Side-chain recognition between a nanobody and an activator of HSP90 ATPase

The target, an activator of HSP90 ATPase from Actinomycetes (possibly a single domain of the protein): MSDQHKRIEKAIELDATPEEVWEAVATGEGMACWFVPHRFDPPEGGVGARVVSDFGSGNISEATVREWEPGRRYSSSADGQTEVVEFLVEGRDGGGAVLRLIHSGITGEDWEAEYHSHGWDGFLANLRRYFEHFRGLAPVTVSIIAFTELDKDGIWALFDGALGIDGQPAVGDTVHLTPHGLDPIDGVVEVAEPGNLGIRSDRGAHFFSGDGAWGMVTVVHYFFGEGFDRDALTADWQRWADGLFPPPADSPTAPPTAPPTAPPAG

The starting nanobody: EVQLVESGGGLVQAGGSLGLSCSASGLNIRYYLAGWYRQAPGKQREFVARINNVGKTYYADTVKGRFTISRDNAKNTVYLQMNSLKPEDTAVYYCSSPNPYPFTYWGQGTLVTVSS

Predicted complex (target, then binder):
Amino acid sequence: MSDQHKRIEKAIELDATPEEVWEAVATGEGMACWFVPHRFDPPEGGVGARVVSDFGSGNISEATVREWEPGRRYSSSADGQTEVVEFLVEGRDGGGAVLRLIHSGITGEDWEAEYHSHGWDGFLANLRRYFEHFRGLAPVTVSIIAFTELDKDGIWALFDGALGIDGQPAVGDTVHLTPHGLDPIDGVVEVAEPGNLGIRSDRGAHFFSGDGAWGMVTVVHYFFGEGFDRDALTADWQRWADGLFPPPADSPTAPPTAPPTAPPAG
Amino acid sequence: EVQLVESGGGLVQAGGSLGLSCSASGLNIRYYLAGWYRQAPGKQREFVARINNVGKTYYADTVKGRFTISRDNAKNTVYLQMNSLKPEDTAVYYCSSPNPYPFTYWGQGTLVTVSS
Repeated sequence: MSDQHKRIEKAIELDATPEEVWEAVATGEGMACWFVPHRFDPPEGGVGARVVSDFGSGNISEATVREWEPGRRYSSSADGQTEVVEFLVEGRDGGGAVLRLIHSGITGEDWEAEYHSHGWDGFLANLRRYFEHFRGLAPVTVSIIAFTELDKDGIWALFDGALGIDGQPAVGDTVHLTPHGLDPIDGVVEVAEPGNLGIRSDRGAHFFSGDGAWGMVTVVHYFFGEGFDRDALTADWQRWADGLFPPPADSPTAPPTAPPTAPPAG
Repeated sequence: EVQLVESGGGLVQAGGSLGLSCSASGLNIRYYLAGWYRQAPGKQREFVARINNVGKTYYADTVKGRFTISRDNAKNTVYLQMNSLKPEDTAVYYCSSPNPYPFTYWGQGTLVTVSS
């Protein structure tokens, strides 16, 4: 029986070699294809390497590699915290690979573990999507955060209007999203659940999220292939999102480069 | 390096009040849920209060009406004001940011003792 610590275990079968899966989870370039932009320092990894994860808008997470078995497994954790994330890669009889993810040491409430578990399901589905549709292509990842006091219904009224959505998309539907002032998105719905919409296009994967409980909405794009300008796309999509969800009253009124977190006490 | 540091704990008599604060460094709390949890001796850690990115608050039934969570994004700090304290509120109080992937960050805790 664990000491109140909760544990998430996931396994996903992938149409990819164990070497391809290892590259996807153990390099910065690989992690960016399905999760968020990552950097290992040193780049080759190894025990003691620093892992920096960029969730967008200055939202940075850092961890240290604790165990490292090249081609097979590694684990990481933030200094002074109990949570550990571990990836294990195994080949399958008949070809392909299994990726196992173990996220242990979670000490909060059950809903927190469920929240992380749901998030990992989404990211592991991205990894499968990458191997099925975008294998070998480098992403340009655009992550947009906006804040709102609106509840889920209010958030989705704005998203639906701004994207040209009529009705309630279902998984498998073909859609033509028309974000004002931006290139349209033509694709197939792959995620359709309360507070979340995910579209796969010929050029990538596109996610719109907001359930009101967090006070935050997110738009995440993985653009695969050539000709994508990360800075320009980020600026354009942030402007789009800010037009729909103006900053809350406790945000700074300064330009986007002056966050409300002027020097913390520490 | 991410740190959450609680302060303000101490000894207080039943019926009294105490204010806790949680100062964050190495992360911007604007992007995180912020919460307070507590653990009494021999018991599991339990939820006390949570505040989202725009100030909406949530409370455990046992503290509702007595405790108030707030945040000051400019100071990167979360607060817990505790009023009408009871001996059963005695616990180590932990600050948490349960939102960020892949980890939830936790402080080291501050002890609150409520004497009769």

Residues are numbered sequentially along each chain, without antibody numbering conventions. In the starting complex, the nanobody's CDR1 lies against a target loop carrying Ser57 and Asn59 and a strand carrying Ile145 and Phe147. CDR2 meets the loop around target Trp214. CDR3 reaches target Phe55, Trp120, Phe123 and the strand bearing Val85, while the framework contacts target Thr107 to Glu112.

All structures and binding effects described here, however reasonable they look, are computed and have not been measured. Each variant is compared with the parent sequence, the best design up to that point. Mutated positions always belong to the nanobody.

1. Phenylalanine in place of Tyr31, in CDR1, leaves predicted affinity about the same, and the parent sequence stays. The pose shifts and the hydrogen bond to the backbone of target Ser57 disappears, but the ring still rests on target Asn59, Ile145 and Phe147. The hydroxyl appears dispensable.

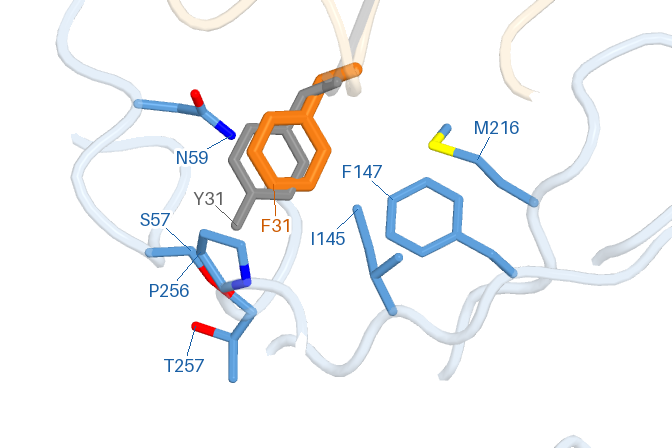
Phenylalanine in place of Tyr31 near target Ser57, Asn59, Ile145 and Phe147, with the old side chain gray, the new one orange and target residues blue. Dashes in these pictures mark polar contacts in a single prediction; the text goes by what most predictions agree on, which may be fewer bonds.

2. Arginine in place of Tyr105, in CDR3, brings a large predicted loss and is discarded. Tyrosine hydrogen-bonds to target Ser61 and lies against target Gln81. The variant has no reliable pose, so it is only an inference that a flexible cation substitutes poorly for the ring.

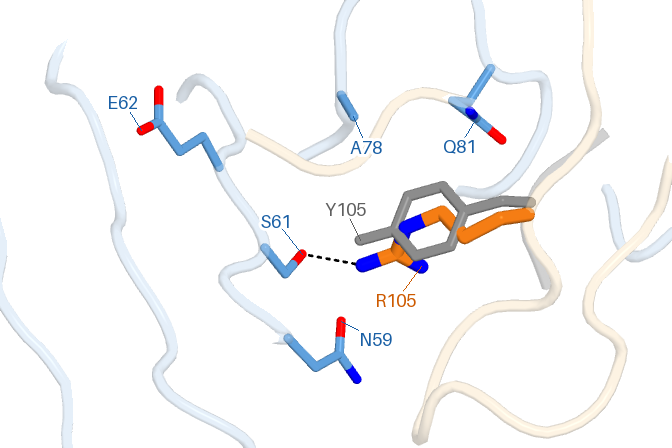
Arginine in place of Tyr105, with target Ser61 and Gln81.

3. Lysine in place of Tyr31, with leucine in place of Asn53 in CDR2, is predicted to weaken binding, and neither is kept. In a shifted pose, lysine retains the bond to target Ser57 but leaves target Asn59, Ile145 and Phe147. Leucine stays on target Phe147 and reaches Met216, but lacks asparagine's packing and backbone bond with target Trp214. Either change could be responsible.

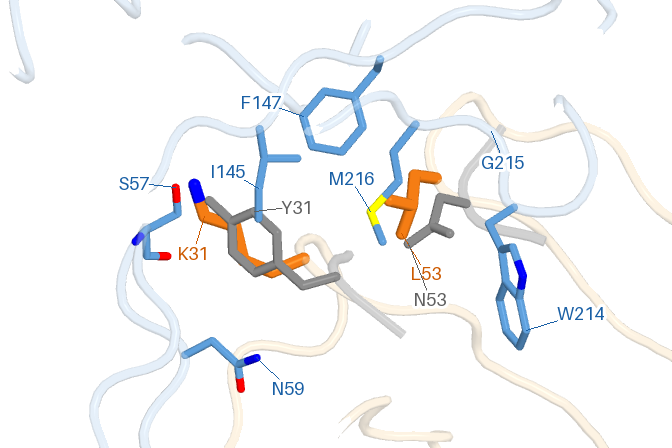
Lysine in place of Tyr31 and leucine in place of Asn53, with target Ser57, Phe147, Trp214 and Met216.

4. Methionine in place of Asn99 and lysine in place of Pro100, both in CDR3, give a predicted gain, and this variant becomes the parent sequence. The old residues only graze the target. As the pose shifts, methionine settles against target Trp111, Tyr115 and Trp214, an aromatic surface suited to its pliable, nonpolar chain. Lysine hydrogen-bonds to target Asn59, Ser61 and the Ile60 backbone, while the nanobody's Tyr105 releases target Ser61. The fuller engagement probably helps, though the credit cannot be divided.

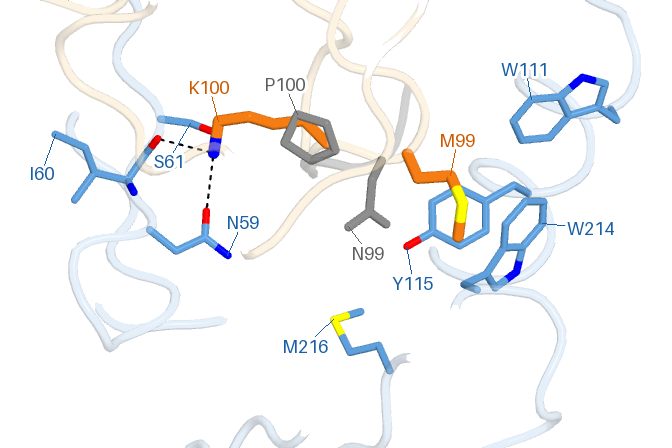
Methionine in place of Asn99 and lysine in place of Pro100, with target Asn59, Ser61, Trp111, Tyr115 and Trp214.

5. With arginine in place of Lys56, in CDR2, predicted affinity is lower, so lysine remains. Lysine has no stable contact, and arginine merely brushes target Glu149 and Gly212. The cost may lie in CDR3, where hydrogen bonds to target Ser61 and Gly119 vanish.

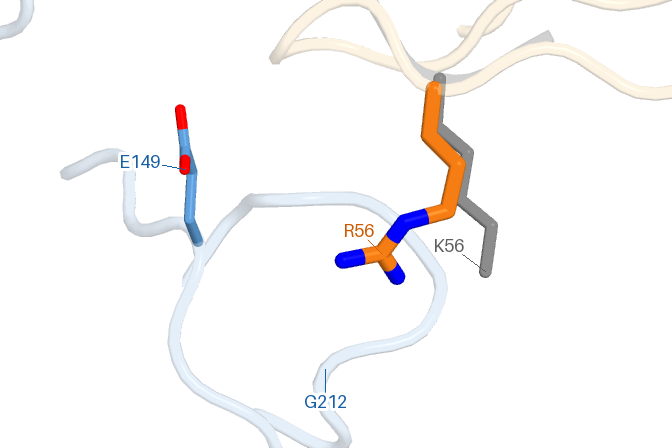
Arginine in place of Lys56, with target Glu149 and Gly212.

6. Glutamate in place of Met99, tyrosine in place of Phe103 and serine in place of Thr104 are together computed to be highly unfavorable and are dropped. In the parent sequence, these CDR3 residues respectively pack on target aromatics, cover target Ala63 and Val85, and form a backbone hydrogen bond with target Glu83. No dependable pose emerges. A carboxylate among aromatic rings and near target Glu112 is one possible cause.

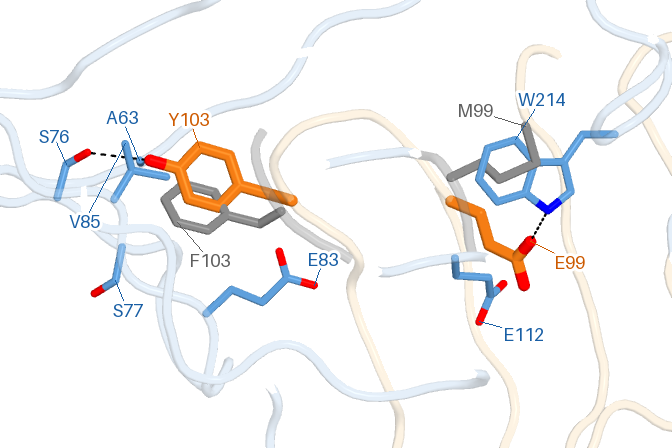
Glutamate in place of Met99 and tyrosine in place of Phe103, with target Ala63, Val85, Glu112 and Trp214.

7. Aspartate in place of Val54, in CDR2, with tyrosine in place of Phe103, also produces a large predicted loss and is rejected. Again the pose is unresolved. Valine sits against target Thr148, Glu149 and Gly215, where aspartate might suffer repulsion from the glutamate, but the tyrosine could contribute too.

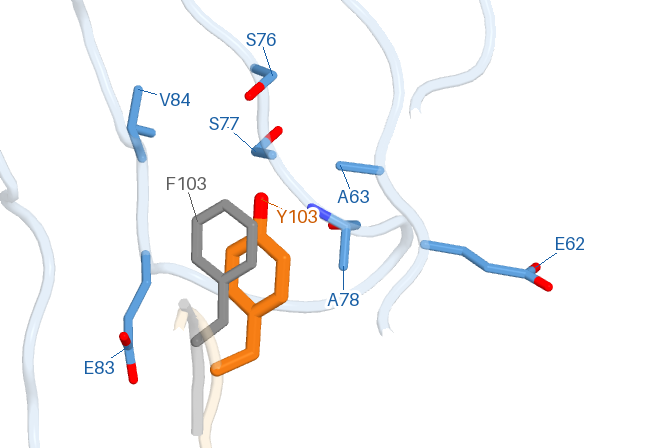
Tyrosine in place of Phe103, with target Ala63, Ser77, Glu83 and Val84.

8. Lysine in place of Arg30, in CDR1, is predicted to weaken binding, and arginine is retained. Arginine lightly touches target Phe147, Pro248 and Asp250, whereas lysine packs on Phe147 alone. These local contacts explain little, although CDR3 again loses its bonds to target Ser61 and Gly119.

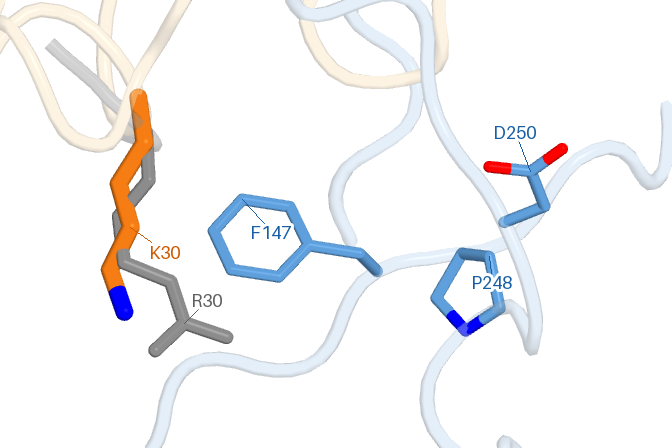
Lysine in place of Arg30, with target Phe147, Pro248 and Asp250.

9. Arginine in place of Asn28, in CDR1, and tyrosine in place of Phe103 yield a predicted loss, leaving the parent sequence unchanged. Both residues at position 28 only skim the target near Gly58. Tyrosine preserves the ring's packing and adds hydrogen bonds to target Ser76, so the contacts do not explain the result. Tyr103 has now accompanied repeated losses without being tested alone.

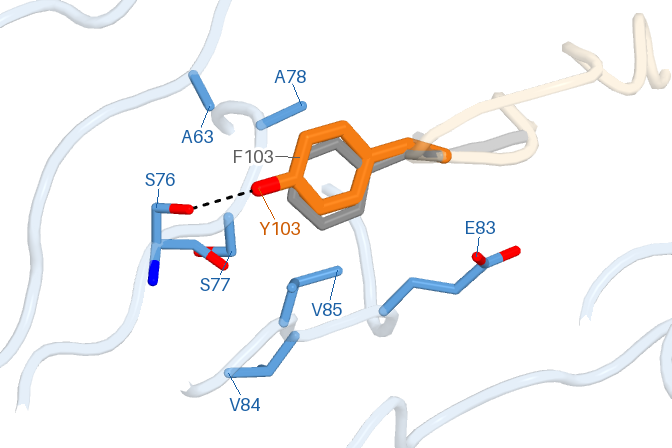
Tyrosine in place of Phe103, with target Ala63, Ser76, Glu83 and Val85.

10. Phenylalanine in place of Tyr31, arginine in place of Lys56 and serine in place of Pro98, in CDR3, are predicted to strengthen binding, and all are carried forward. The pose shifts, and Phe31 adds target Gly58 and Asn59 to the ring's contacts. Arg56 hydrogen-bonds to the backbone of target Glu149. Where proline only packed against target Glu112, serine hydrogen-bonds to it and makes a backbone bond with target Trp214. The nanobody's Met99 trades its aromatic partners for target Phe55. Since neither Phe31 nor Arg56 helped alone, serine or the combination is the likely source.

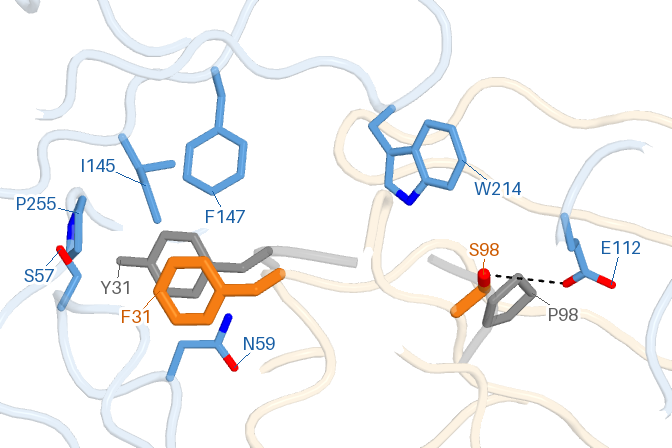
Phenylalanine in place of Tyr31 and serine in place of Pro98, with target Asn59, Glu112, Phe147 and Trp214.

11. Valine in place of Asn53, lysine in place of Arg56 and proline in place of Lys100 make no appreciable predicted difference and are not adopted. In a shifted pose, valine keeps the backbone bond to target Trp214 and reaches target Gly215 and Met216. Lys56 loses the bond to target Glu149. Pro100 gives up lysine's current salt bridge with target Asp211 but forms a backbone bond with target His116. Gains and losses may cancel.

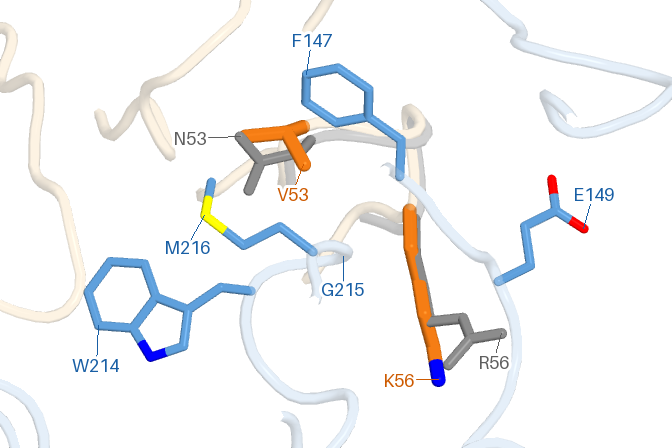
Valine in place of Asn53 and lysine in place of Arg56, with target Phe147, Glu149, Trp214 and Met216.

12. Predicted affinity is much lower with arginine in place of Tyr101, in CDR3, so tyrosine stays. Its ring lies on target Gly119 and Phe123, whereas arginine contacts only the glycine. The pose moves, and the nanobody's Ser98 loses its bond to target Glu112. This helical surface seems to prefer a flat aromatic group to a charged chain.

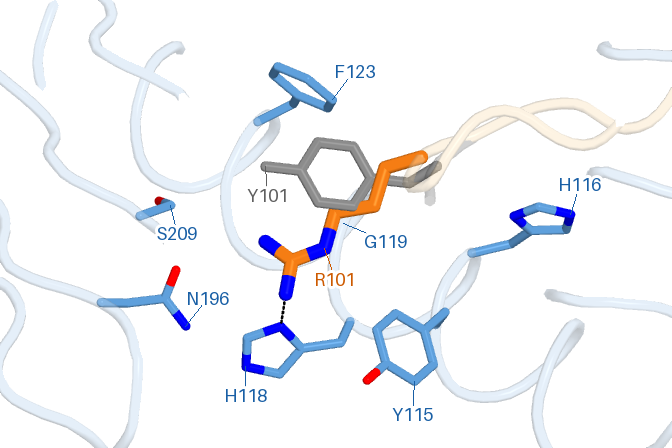
Arginine in place of Tyr101, with target His116, Gly119 and Phe123.

13. Leucine in place of Asn53, now alone, is computed to be favorable and enters the parent sequence. It keeps the packing on target Phe147 and Trp214 and the backbone bond to the latter, and adds target Met216. A nonpolar side chain plausibly suits this hydrophobic cluster better than an amide. The pose adjusts, and the nanobody's Lys100 exchanges its salt bridge for packing on target Met216. The loss in variant 3 may therefore reflect Lys31 or the different parent sequence.

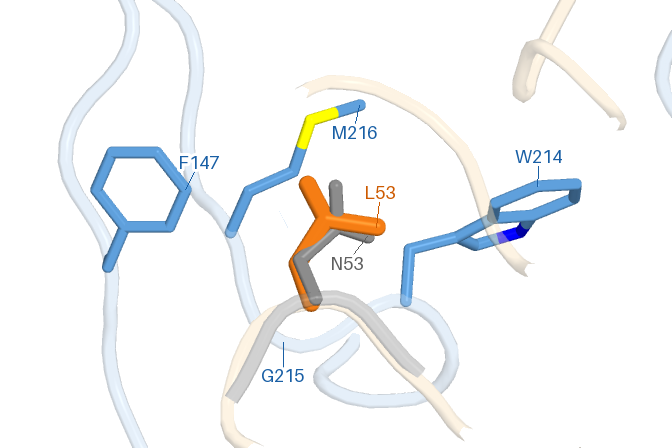
Leucine in place of Asn53, with target Phe147, Trp214, Gly215 and Met216.

14. A predicted loss follows serine in place of Gly26 and arginine in place of Tyr32, both in CDR1, with leucine in place of Tyr105. None is retained. Position 26 still just grazes target Ile60, and Leu105 still meets target Gln81. Arg32 keeps tyrosine's hydrogen bond to target Asn59 but not its packing there. Removing the rings may be costly, though no mutation is isolated.

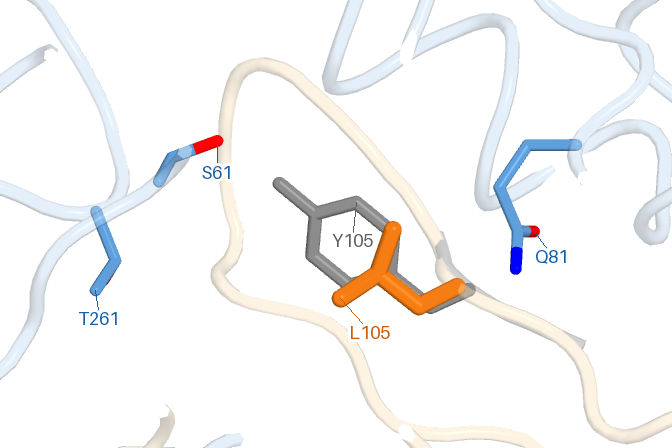
Leucine in place of Tyr105, with target Ser61 and Gln81.

15. Valine in place of Tyr58, in CDR2, is computed to be roughly neutral, and the parent sequence stands. Tyrosine by now only brushes target Ala213, and valine makes no lasting contact, consistent with a peripheral position.

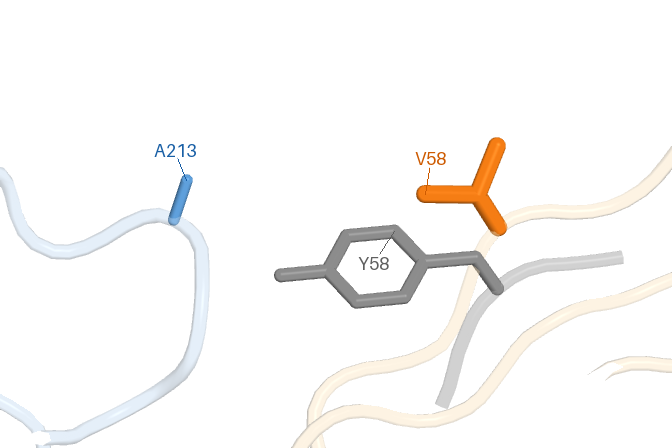
Valine in place of Tyr58, with target Ala213.

16. Leucine in place of Phe31 and proline in place of Ser98 are predicted to weaken binding greatly and are set aside. Leucine only skims target Ser57, Asn59, Ile145 and Phe147, which the broader ring covers. Proline cannot donate serine's hydrogen bond to target Glu112 and loses contact with target Trp214. The nanobody's Lys100 also leaves target Trp214 and Met216. Both mutations plausibly contribute.

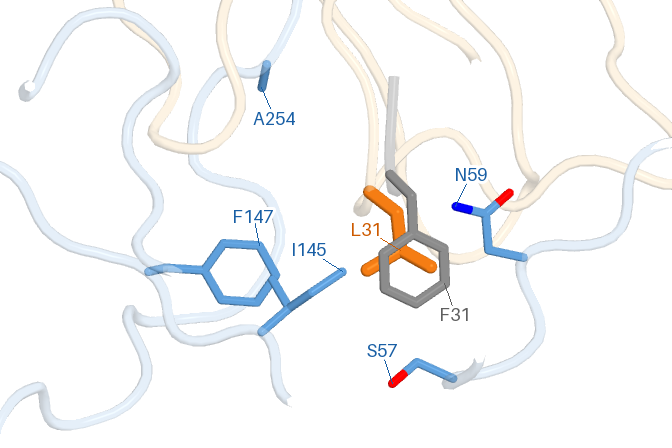
Leucine in place of Phe31, with target Ser57, Asn59, Ile145 and Phe147.

The best design overall is variant 13: EVQLVESGGGLVQAGGSLGLSCSASGLNIRFYLAGWYRQAPGKQREFVARINLVGRTYYADTVKGRFTISRDNAKNTVYLQMNSLKPEDTAVYYCSSSMKYPFTYWGQGTLVTVSS

It differs from the starting nanobody by Phe31, Leu53, Arg56, Ser98, Met99 and Lys100. Its predicted affinity is much higher, and its interface is modelled with confidence.

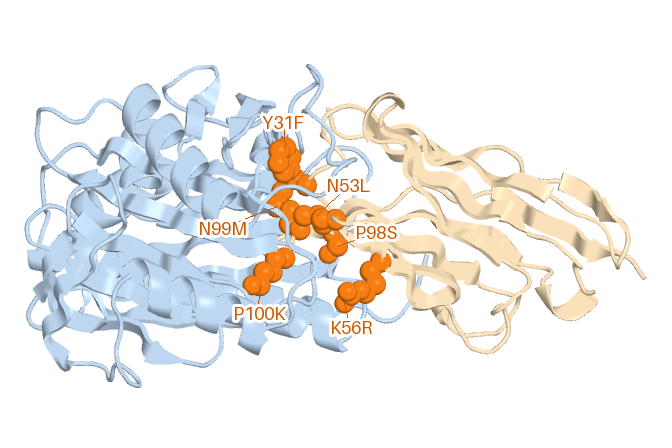
The whole final complex, with the target pale blue, the nanobody pale orange and side chains that differ from the start as orange spheres.

Against this target, the predictions favor nonpolar coverage of the surface around target Ile145, Phe147, Trp214 and Met216. Nanobody position 31 suits an aromatic ring, with or without a hydroxyl. Position 53 suits leucine, with its backbone bond to target Trp214 intact and Val54 alongside. In CDR3, the clearest preference is for tyrosine at 101, over target Gly119 and Phe123. The favored loop also has a small hydrogen-bond donor at 98, facing target Glu112, and long side chains at 99 and 100, although these were only tested in combinations. Around this core, the preferred design keeps Arg30, Tyr32, Phe103 and Tyr105, along with framework Tyr37, Arg45 and Arg50, which make polar contacts with target Thr107 and Glu109. Position 58 appears tolerant, and arginine at 56 depends on context.

The predictions most clearly disfavor arginine at 101 or 105, and they also disfavor lysine at 30. On the weaker evidence of combined mutations, they count against losing the ring at 31 or 32, acidic residues at 54 or 99, and tyrosine at 103, despite its added hydrogen bonding.